# Editing a minibinder against a Microbacteriaceae GNAT superfamily N-acetyltransferase

Target sequence: MDAETGAMYAVFTNGRTPEQRAAIDDALSVDPAEITDTLLALEDGVAAGTASLRPFGDELEVKKVFVAVPFRGQGLSRRIMLELEGIARVRGVASLVLQTGPLQVPAIRLYESLGYVRIEPYGKYGVIEDTLCFRKVLD

Starting binder: VSKKAREKGFYPPHVKPFIEDGKIVFRAHPDDDEEPTPEQREFLRRVWETPSFGGYNKEYGMVNYN

This is the structural model for those sequences.
Amino acid sequence: MDAETGAMYAVFTNGRTPEQRAAIDDALSVDPAEITDTLLALEDGVAAGTASLRPFGDELEVKKVFVAVPFRGQGLSRRIMLELEGIARVRGVASLVLQTGPLQVPAIRLYESLGYVRIEPYGKYGVIEDTLCFRKVLD
Amino acid sequence: VSKKAREKGFYPPHVKPFIEDGKIVFRAHPDDDEEPTPEQREFLRRVWETPSFGGYNKEYGMVNYN
Repeated sequence: MDAETGAMYAVFTNGRTPEQRAAIDDALSVDPAEITDTLLALEDGVAAGTASLRPFGDELEVKKVFVAVPFRGQGLSRRIMLELEGIARVRGVASLVLQTGPLQVPAIRLYESLGYVRIEPYGKYGVIEDTLCFRKVLD
Repeated sequence: VSKKAREKGFYPPHVKPFIEDGKIVFRAHPDDDEEPTPEQREFLRRVWETPSFGGYNKEYGMVNYN
């Protein structure tokens, strides 16, 4: 586990019991076999960002959204999200759902700007205190 | 979509994860003909081995996690 990953894990587990951490880890886990699509955004051949889709009932869930530090602040995550919407529309999927944390202000602003609206926690996310879930209905 | 058409606009490579020898390996999605390079696969592997924290990744300088 690299230092970046270890530091994030330490922040995540702070103030929680082992049982709480296990339930949250389970809720946040993503089985690669569930993934139907992954986008890899490139800048001059260099990997700059990514996001993935997995089924959630009749909807698609957006997971594993990441933009590498050198490429942040340039609208890349917005472009990735819009491309995922395109994939969903081609497949006739009516909506996208996603979960994020309350401290991810830039992500929250992004999702709201794209037309996502708050919904109650879905799936396993109800075990995560203060989690935020969103849905965007696609036309 | 050809590589040339992709380079004229924002069309990120479309891939899919597989499990090979107990590890996540990304390959071209069936709807795309371009395989990721070893460096691009390593990028995706590191993202996928990083625990998903939703709102817990902010301190680390990562954005748009879910």

All structures and outcomes here are a model's predictions, plausible but never measured.

## Trial 1: phenylalanine in place of Trp48, arginine in place of Phe53

The binder's helical Trp48 lay against target Val30, Pro32, Ile35 and Lys64, and its loop residue Phe53 against target Tyr9 and Phe12. The prediction for this pair: a better binder, which became the working design.

The pose shifted. Phe48 kept the old contacts except Val30, while Arg53 reached target Leu28 and formed a salt bridge with Asp25. That charge pairing may have helped, though neither edit was tested alone.

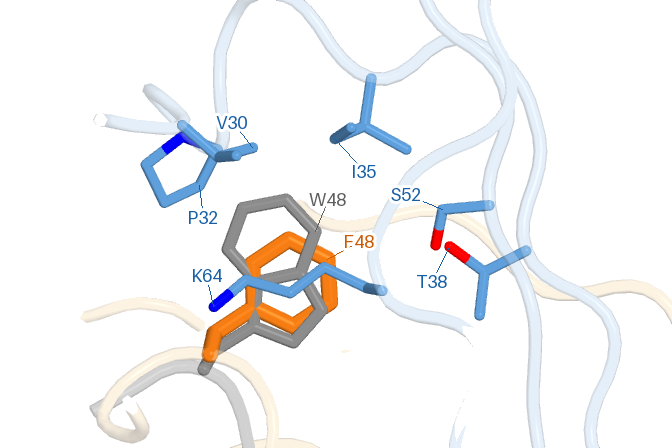
Phenylalanine (orange) in place of Trp48 (gray), with target residues in blue, including Pro32, Ile35 and Lys64. Here and below, any dashes link polar atoms that lie close in one sampled model; a bond that most other predictions lack is treated as absent in the text.

## Trial 2: leucine in place of Pro13, isoleucine in place of Asn64

Pro13, in the binder's first strand, made a backbone hydrogen bond with target Leu40 and touched Leu42. Asn64, in its third strand, touched target Phe66. With these edits, the target was predicted to find the binder a tighter partner, and both were kept.

Leu13 covered both target leucines, and Ile64 added target Lys64. Binder Gly9 and Tyr11 gained backbone bonds to target Asp44 and Leu42. Proline lacks an amide hydrogen and suits strands poorly, so removing it may have let the pairing extend.

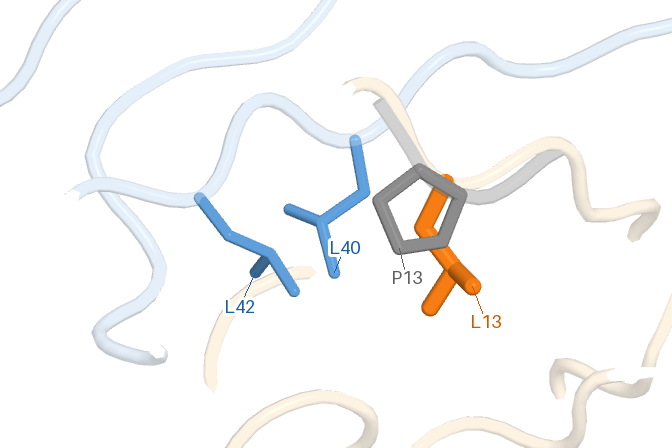
Leucine in place of Pro13, beside target Leu40 and Leu42.

## Trial 3: methionine in place of Lys8, asparagine in place of Ile64

The binder's loop residue Lys8 grazed target Asp44, and Ile64 rested on target Lys64 and Phe66. The predicted binding verdict was neutral, so the working design stood.

Met8 stayed peripheral. Asn64 kept target Phe66 and made a backbone bond to Gln104. Restoring asparagine cost little, hinting that Leu13 had mattered more in the previous trial.

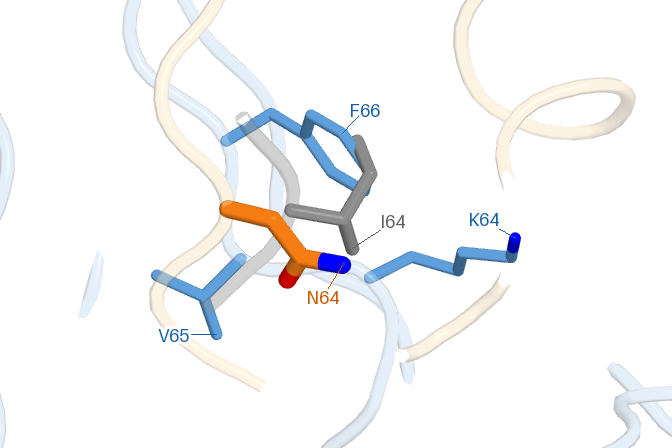
Asparagine in place of Ile64, near target Lys64, Val65 and Phe66.

## Trial 4: lysine in place of Glu7 and of Val25, asparagine in place of Gly61

In the binder's loops, Glu7 skimmed target Asp44 and Gly45, and Gly61 skimmed target Val69. Val25, in the second strand, had no lasting contact. Predicted affinity came out about even with the working design, and nothing was kept.

None of the new residues engaged the target consistently, which probably explains the indifference.

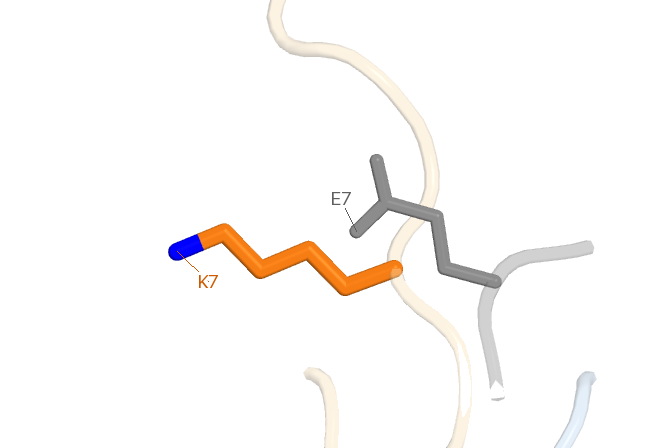
Lysine in place of Glu7, with no target residue near enough to draw.

## Trial 5: histidine in place of Gln40, tryptophan in place of Phe43, serine in place of Glu59

On the binder's helix, Gln40 touched target Leu40 and Leu42 and bonded to the Gly45 backbone, while Phe43 covered target Leu40, Ala47, Gly49, Thr50 and Phe66. Glu59, in a loop, had no steady partner. The prediction: essentially no change in binding, and no edit retained.

His40 reproduced glutamine's contacts, Trp43 added target Ala48, and Ser59 only brushed the target. The patch apparently had room for a larger ring without rewarding it.

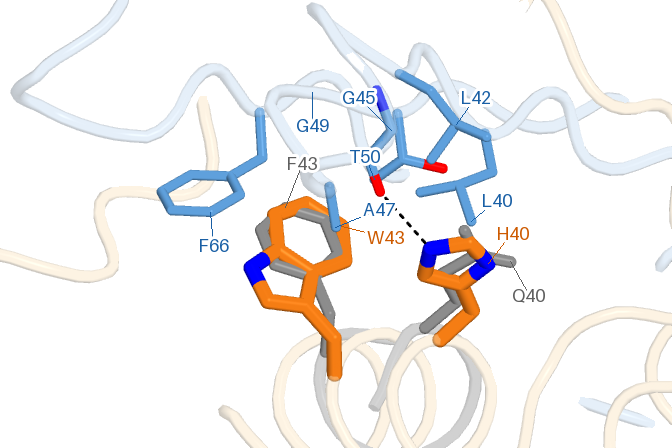
Tryptophan in place of Phe43 and histidine in place of Gln40, near target Leu40, Leu42 and Thr50.

## Trial 6: leucine in place of Ala5, phenylalanine in place of Val63

The binder's loop residue Ala5 grazed target Leu42 and Gly45, and its third-strand Val63 grazed target Val65, Phe66 and Arg72. The target was predicted to find this variant an unchanged partner, and it was set aside.

Leu5 made no stable contact. Phe63 met target Phe66 as binder Met62 left it, perhaps an even exchange.

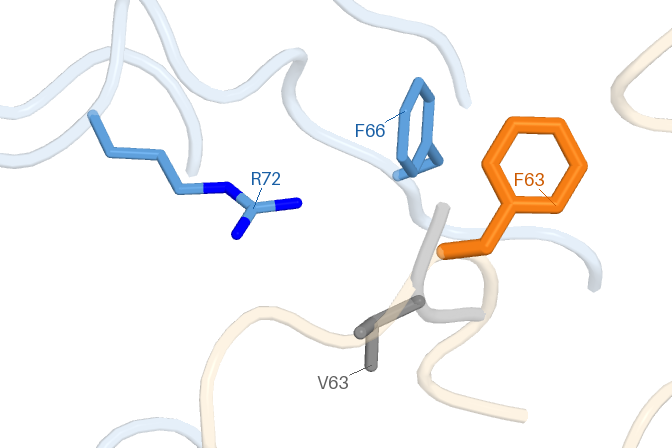
Phenylalanine in place of Val63, near target Phe66 and Arg72.

## Trial 7: methionine in place of Leu13, leucine in place of Val63

Binder Leu13 lay across target Leu40 and Leu42, while Val63 was only marginally engaged. The modelled binding verdict was neutral, leaving the working design intact.

Met13 lost target Leu42 but kept Leu40 and the backbone bond, and Leu63 remained marginal. Another flexible hydrophobic side chain seemed sufficient at position 13.

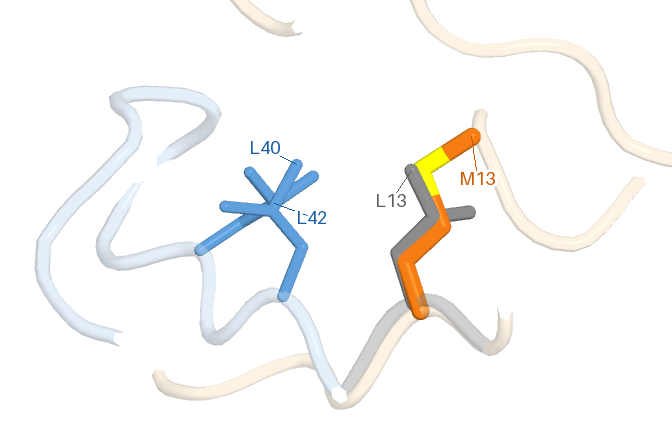
Methionine in place of Leu13, beside target Leu40 and Leu42.

## Trial 8: phenylalanine in place of His14, tyrosine in place of Gly55

His14, in the binder's first strand, hydrogen-bonded to target Asp37 and touched Ile87. The backbone of loop residue Gly55 bonded to target Gln104. Computed affinity came out level with the working design, and neither edit was adopted.

Phe14 lay against target Leu39 and Ile87, and Tyr55 against target Tyr9. New nonpolar contact may have offset the lost hydrogen bonds.

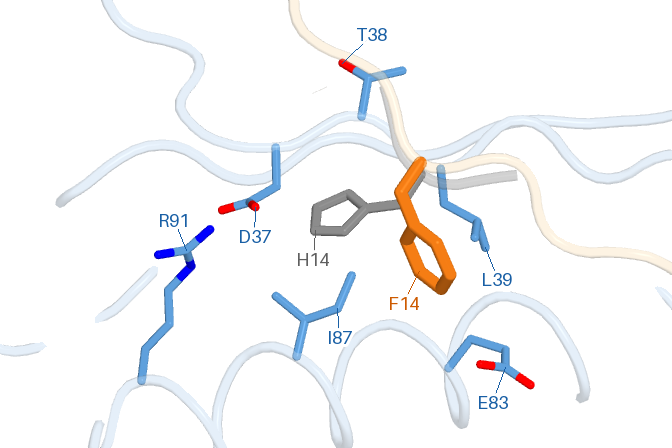
Phenylalanine in place of His14, near target Asp37, Leu39 and Ile87.

## Trial 9: lysine in place of Glu7, serine in place of Asn57, asparagine in place of Gly61

These binder loop residues lightly touched the target: Glu7 at Asp44 and Gly45, Asn57 at Thr5, and Gly61 at Val69. The prediction for the trio: a better binder, and the new working design.

Lys7 and Asn61 formed backbone bonds with target Gly45 and Val69, and binder Val63 paired with target Val67. Longer backbone pairing was a plausible cause. Yet Lys7 and Asn61 had brought no gain alongside Lys25 in trial 4, and Ser57 had no steady contact, so the contacts did not explain why this combination differed.

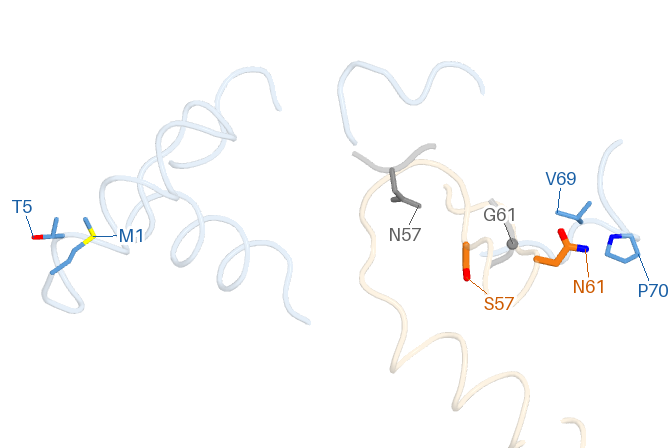
Asparagine in place of Gly61 and serine in place of Asn57, with target Thr5, Val69 and Pro70.

## Trial 10: tyrosine in place of Ser52, tryptophan in place of Ile64

The binder's loop residue Ser52 skimmed target Leu28, Lys64 and Phe66. Ile64 touched target Phe66 and made a backbone bond to Gln104. The target was predicted to find this variant a looser partner, so it was dropped.

Trp64 preserved those interactions, and Tyr52 reached target Met8, Phe12 and Leu28. However, binder Leu13, Phe43 and Thr50 each lost contact, suggesting that the added bulk disturbed the fit elsewhere.

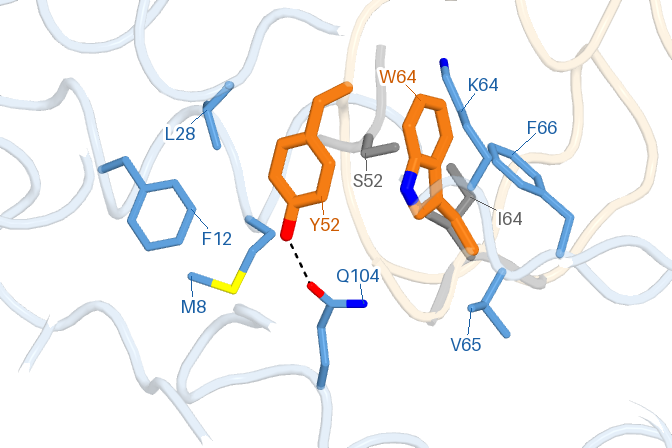
Tyrosine in place of Ser52 and tryptophan in place of Ile64, near target Phe12, Leu28 and Phe66.

## Trial 11: tyrosine in place of Phe10, serine in place of Asn66

Phe10, in the binder's first strand, nestled against target Ala41, Leu76, Arg79 and Glu83. The terminal Asn66 paired with the backbone of target Lys64 and Val65 and hydrogen-bonded to Tyr111. The predicted binding verdict was neutral, and neither edit was kept.

Tyr10 held the same contacts, and Ser66 kept the pairing and the bond to target Tyr111. Similar chemistry probably preserved both roles.

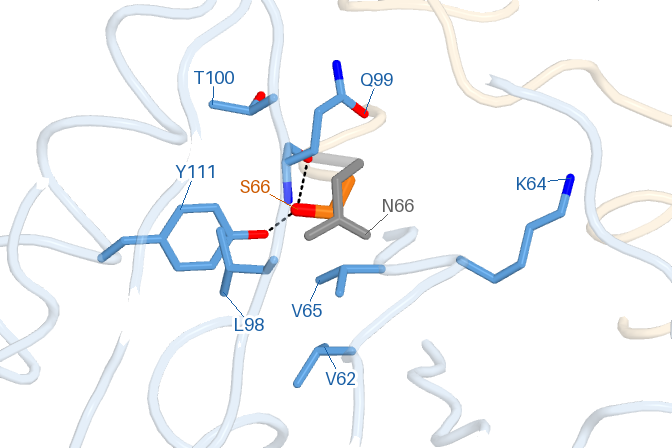
Serine in place of Asn66, near target Lys64, Val65 and Tyr111.

## Trial 12: leucine in place of Phe10, asparagine in place of Arg53, tyrosine in place of Ile64

Binder Phe10 bridged a target strand and helix, and Ile64 touched target Phe66. Arg53 paired with target Asp25, though close to the like-charged Arg21. Predicted affinity fell behind the working design, which stayed.

Asn53 lost the salt bridge, Leu10 traded target Glu83 for Leu42 and Glu43, and Tyr64 lost the bond to target Gln104. Any of these could have contributed.

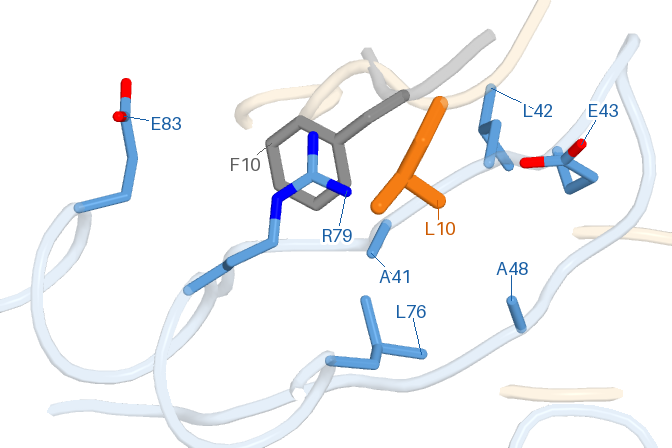
Leucine in place of Phe10, near target Ala41, Leu76 and Arg79.

## Trial 13: tyrosine in place of Lys8, isoleucine in place of Val47

Binder Lys8 grazed target Asp44. The helical Val47 sat against target Thr50, Lys64 and Phe66, its backbone bonded to Lys64. The prediction: a worse binder, which was discarded.

Both replacements kept the old contacts, so these offered no explanation. Isoleucine's extra carbon may have nudged the helix, since binder Phe43 and Thr50 changed partners, but Tyr8 could not be excluded.

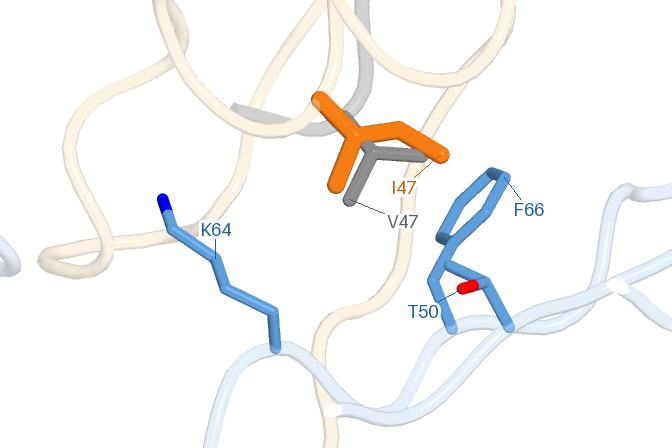
Isoleucine in place of Val47, against target Thr50, Lys64 and Phe66.

## Trial 14: glutamate in place of Thr50, aspartate in place of Asn66

The binder's loop residue Thr50 touched target Phe66 and made a backbone bond to Lys64, while Asn66 secured the third strand's end. The target was expected to find this variant a looser partner, and it was not kept.

The pose shifted and Glu50 left target Phe66. Asp66 moved to target Lys63, losing the strand pairing and the Tyr111 bond. Added negative charge may have favored other partners at the pairing's expense.

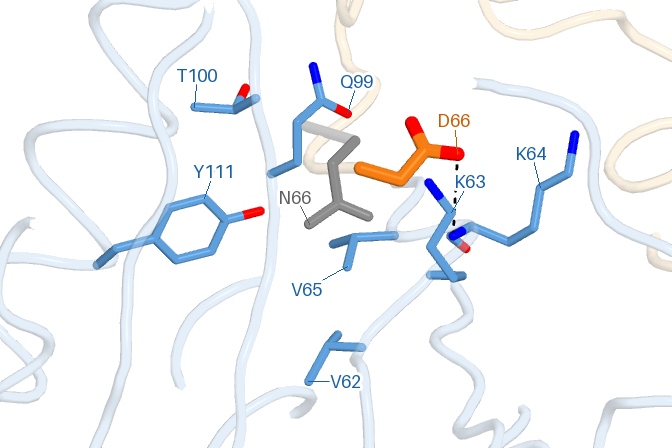
Aspartate in place of Asn66, near target Lys63, Lys64 and Tyr111.

## Trial 15: tyrosine in place of Pro17 and of Phe48, serine in place of Asn66

Binder Pro17, in the first strand, and Phe48 shared target Pro32 and Ile35, with Phe48 also touching Lys64. Asn66 held its strand pairing. The predicted binding verdict was strongly unfavorable, and the working design stood.

Tyr17 kept proline's partners, Tyr48 left target Pro32 and hydrogen-bonded to Thr38 and Ser52, and Ser66 came loose. Since serine had been tolerated in trial 11, crowding or added polarity from the tyrosines was the likelier cause.

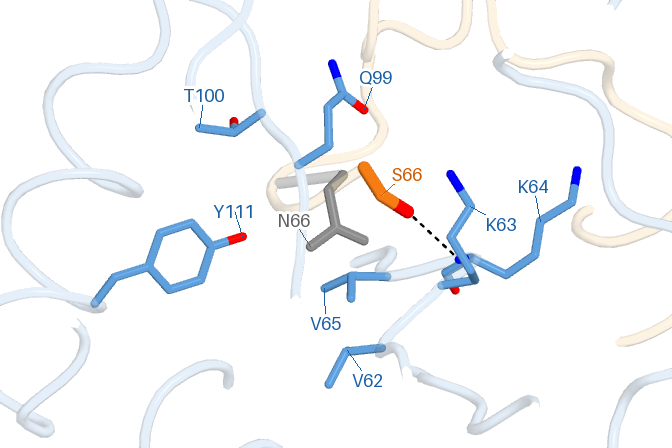
Serine in place of Asn66, with target Lys64, Val65 and Tyr111.

## Trial 16: phenylalanine in place of Ser52, tyrosine in place of Arg53, phenylalanine in place of Asn66

Binder Ser52 skimmed the surface, Arg53 paired with target Asp25, and Asn66 bonded to target Lys64, Val65 and Tyr111. Modelled affinity came out behind the working design, so all three edits were dropped.

Phe52 touched target Lys64, and Tyr53 met target Phe12 and replaced the salt bridge with a hydrogen bond. Phe66 lost all of asparagine's bonds, and binder Asn61 left target Val69. The third strand had probably frayed.

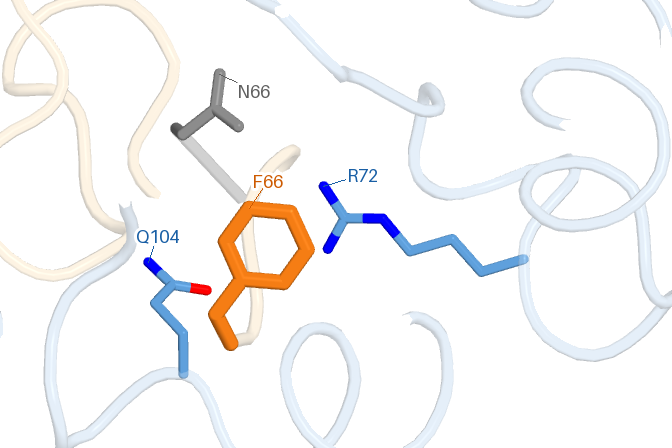
Phenylalanine in place of Asn66, with the old binder overlaid on the new pose and target Arg72 and Gln104 drawn.

## Trial 17: aspartate in place of Leu13, alanine in place of Pro17

Binder Leu13 paired with target Leu40 and touched Leu42, while Pro17 rested on target Pro32 and Ile35. The prediction: a far worse binder, also discarded.

Asp13 lost steady contact, Ala17 moved to target Leu40, and binder Gly9 and Phe10 lost their holds on target Asp44 and Leu76. The first strand seemed displaced, plausibly because a charge beside two leucines was costly, though losing proline may have contributed.

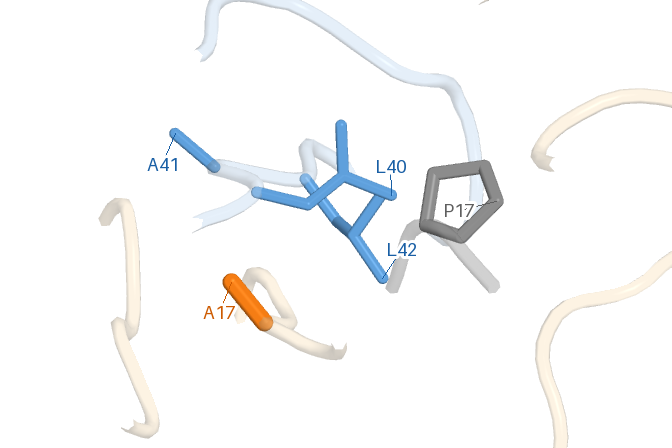
Alanine in place of Pro17, with the old binder overlaid on the new pose and target Leu40, Ala41 and Leu42 drawn.

## The final design

The best design came from trial 9 and carried Lys7, Leu13, Phe48, Arg53, Ser57, Asn61 and Ile64. It was predicted to bind far better than the starting binder, with a confidently modelled interface.

Final binder: VSKKARKKGFYPLHVKPFIEDGKIVFRAHPDDDEEPTPEQREFLRRVFETPSRGGYSKEYNMVIYN

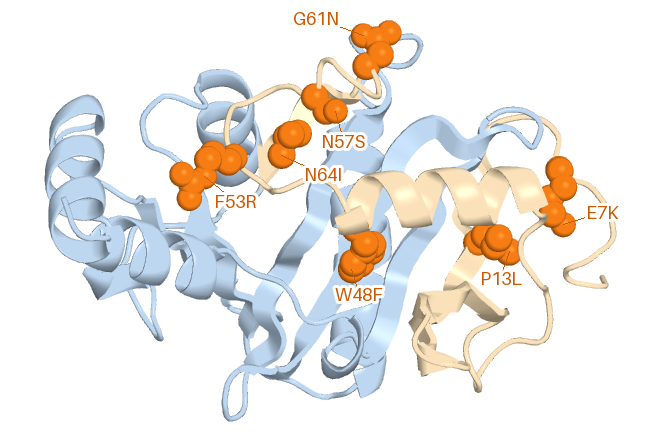
The final complex, target pale blue and binder pale orange, with changed side chains as orange spheres.

## What this target wants from a binder

The predictions favored backbone pairing along two target stretches: binder residues 7 to 15 along target Thr38 to Gly45, and binder residues 61 to 66 along target Lys64 to Val69. On the binder, they favored an aromatic ring at 10, leucine or methionine at 13, and a small, uncharged polar residue at 66. Binder Tyr65, never edited, lay among target Val65, Val67, Pro106 and Leu110.

Between these strands, the favored binder offered an aromatic ring at 43 and valine at 47 over target Thr50, with Pro17 and Phe48 covering target Pro32 and Ile35. Arginine at 53 complemented target Asp25.

Every trial combined edits, so the cautions are tentative. The predictions disfavored variants with acidic residues at binder positions 13, 50 or 66, large rings at 52, 64 or 66, isoleucine at 47, tyrosine at 48, or a replacement for Pro17 or Arg53.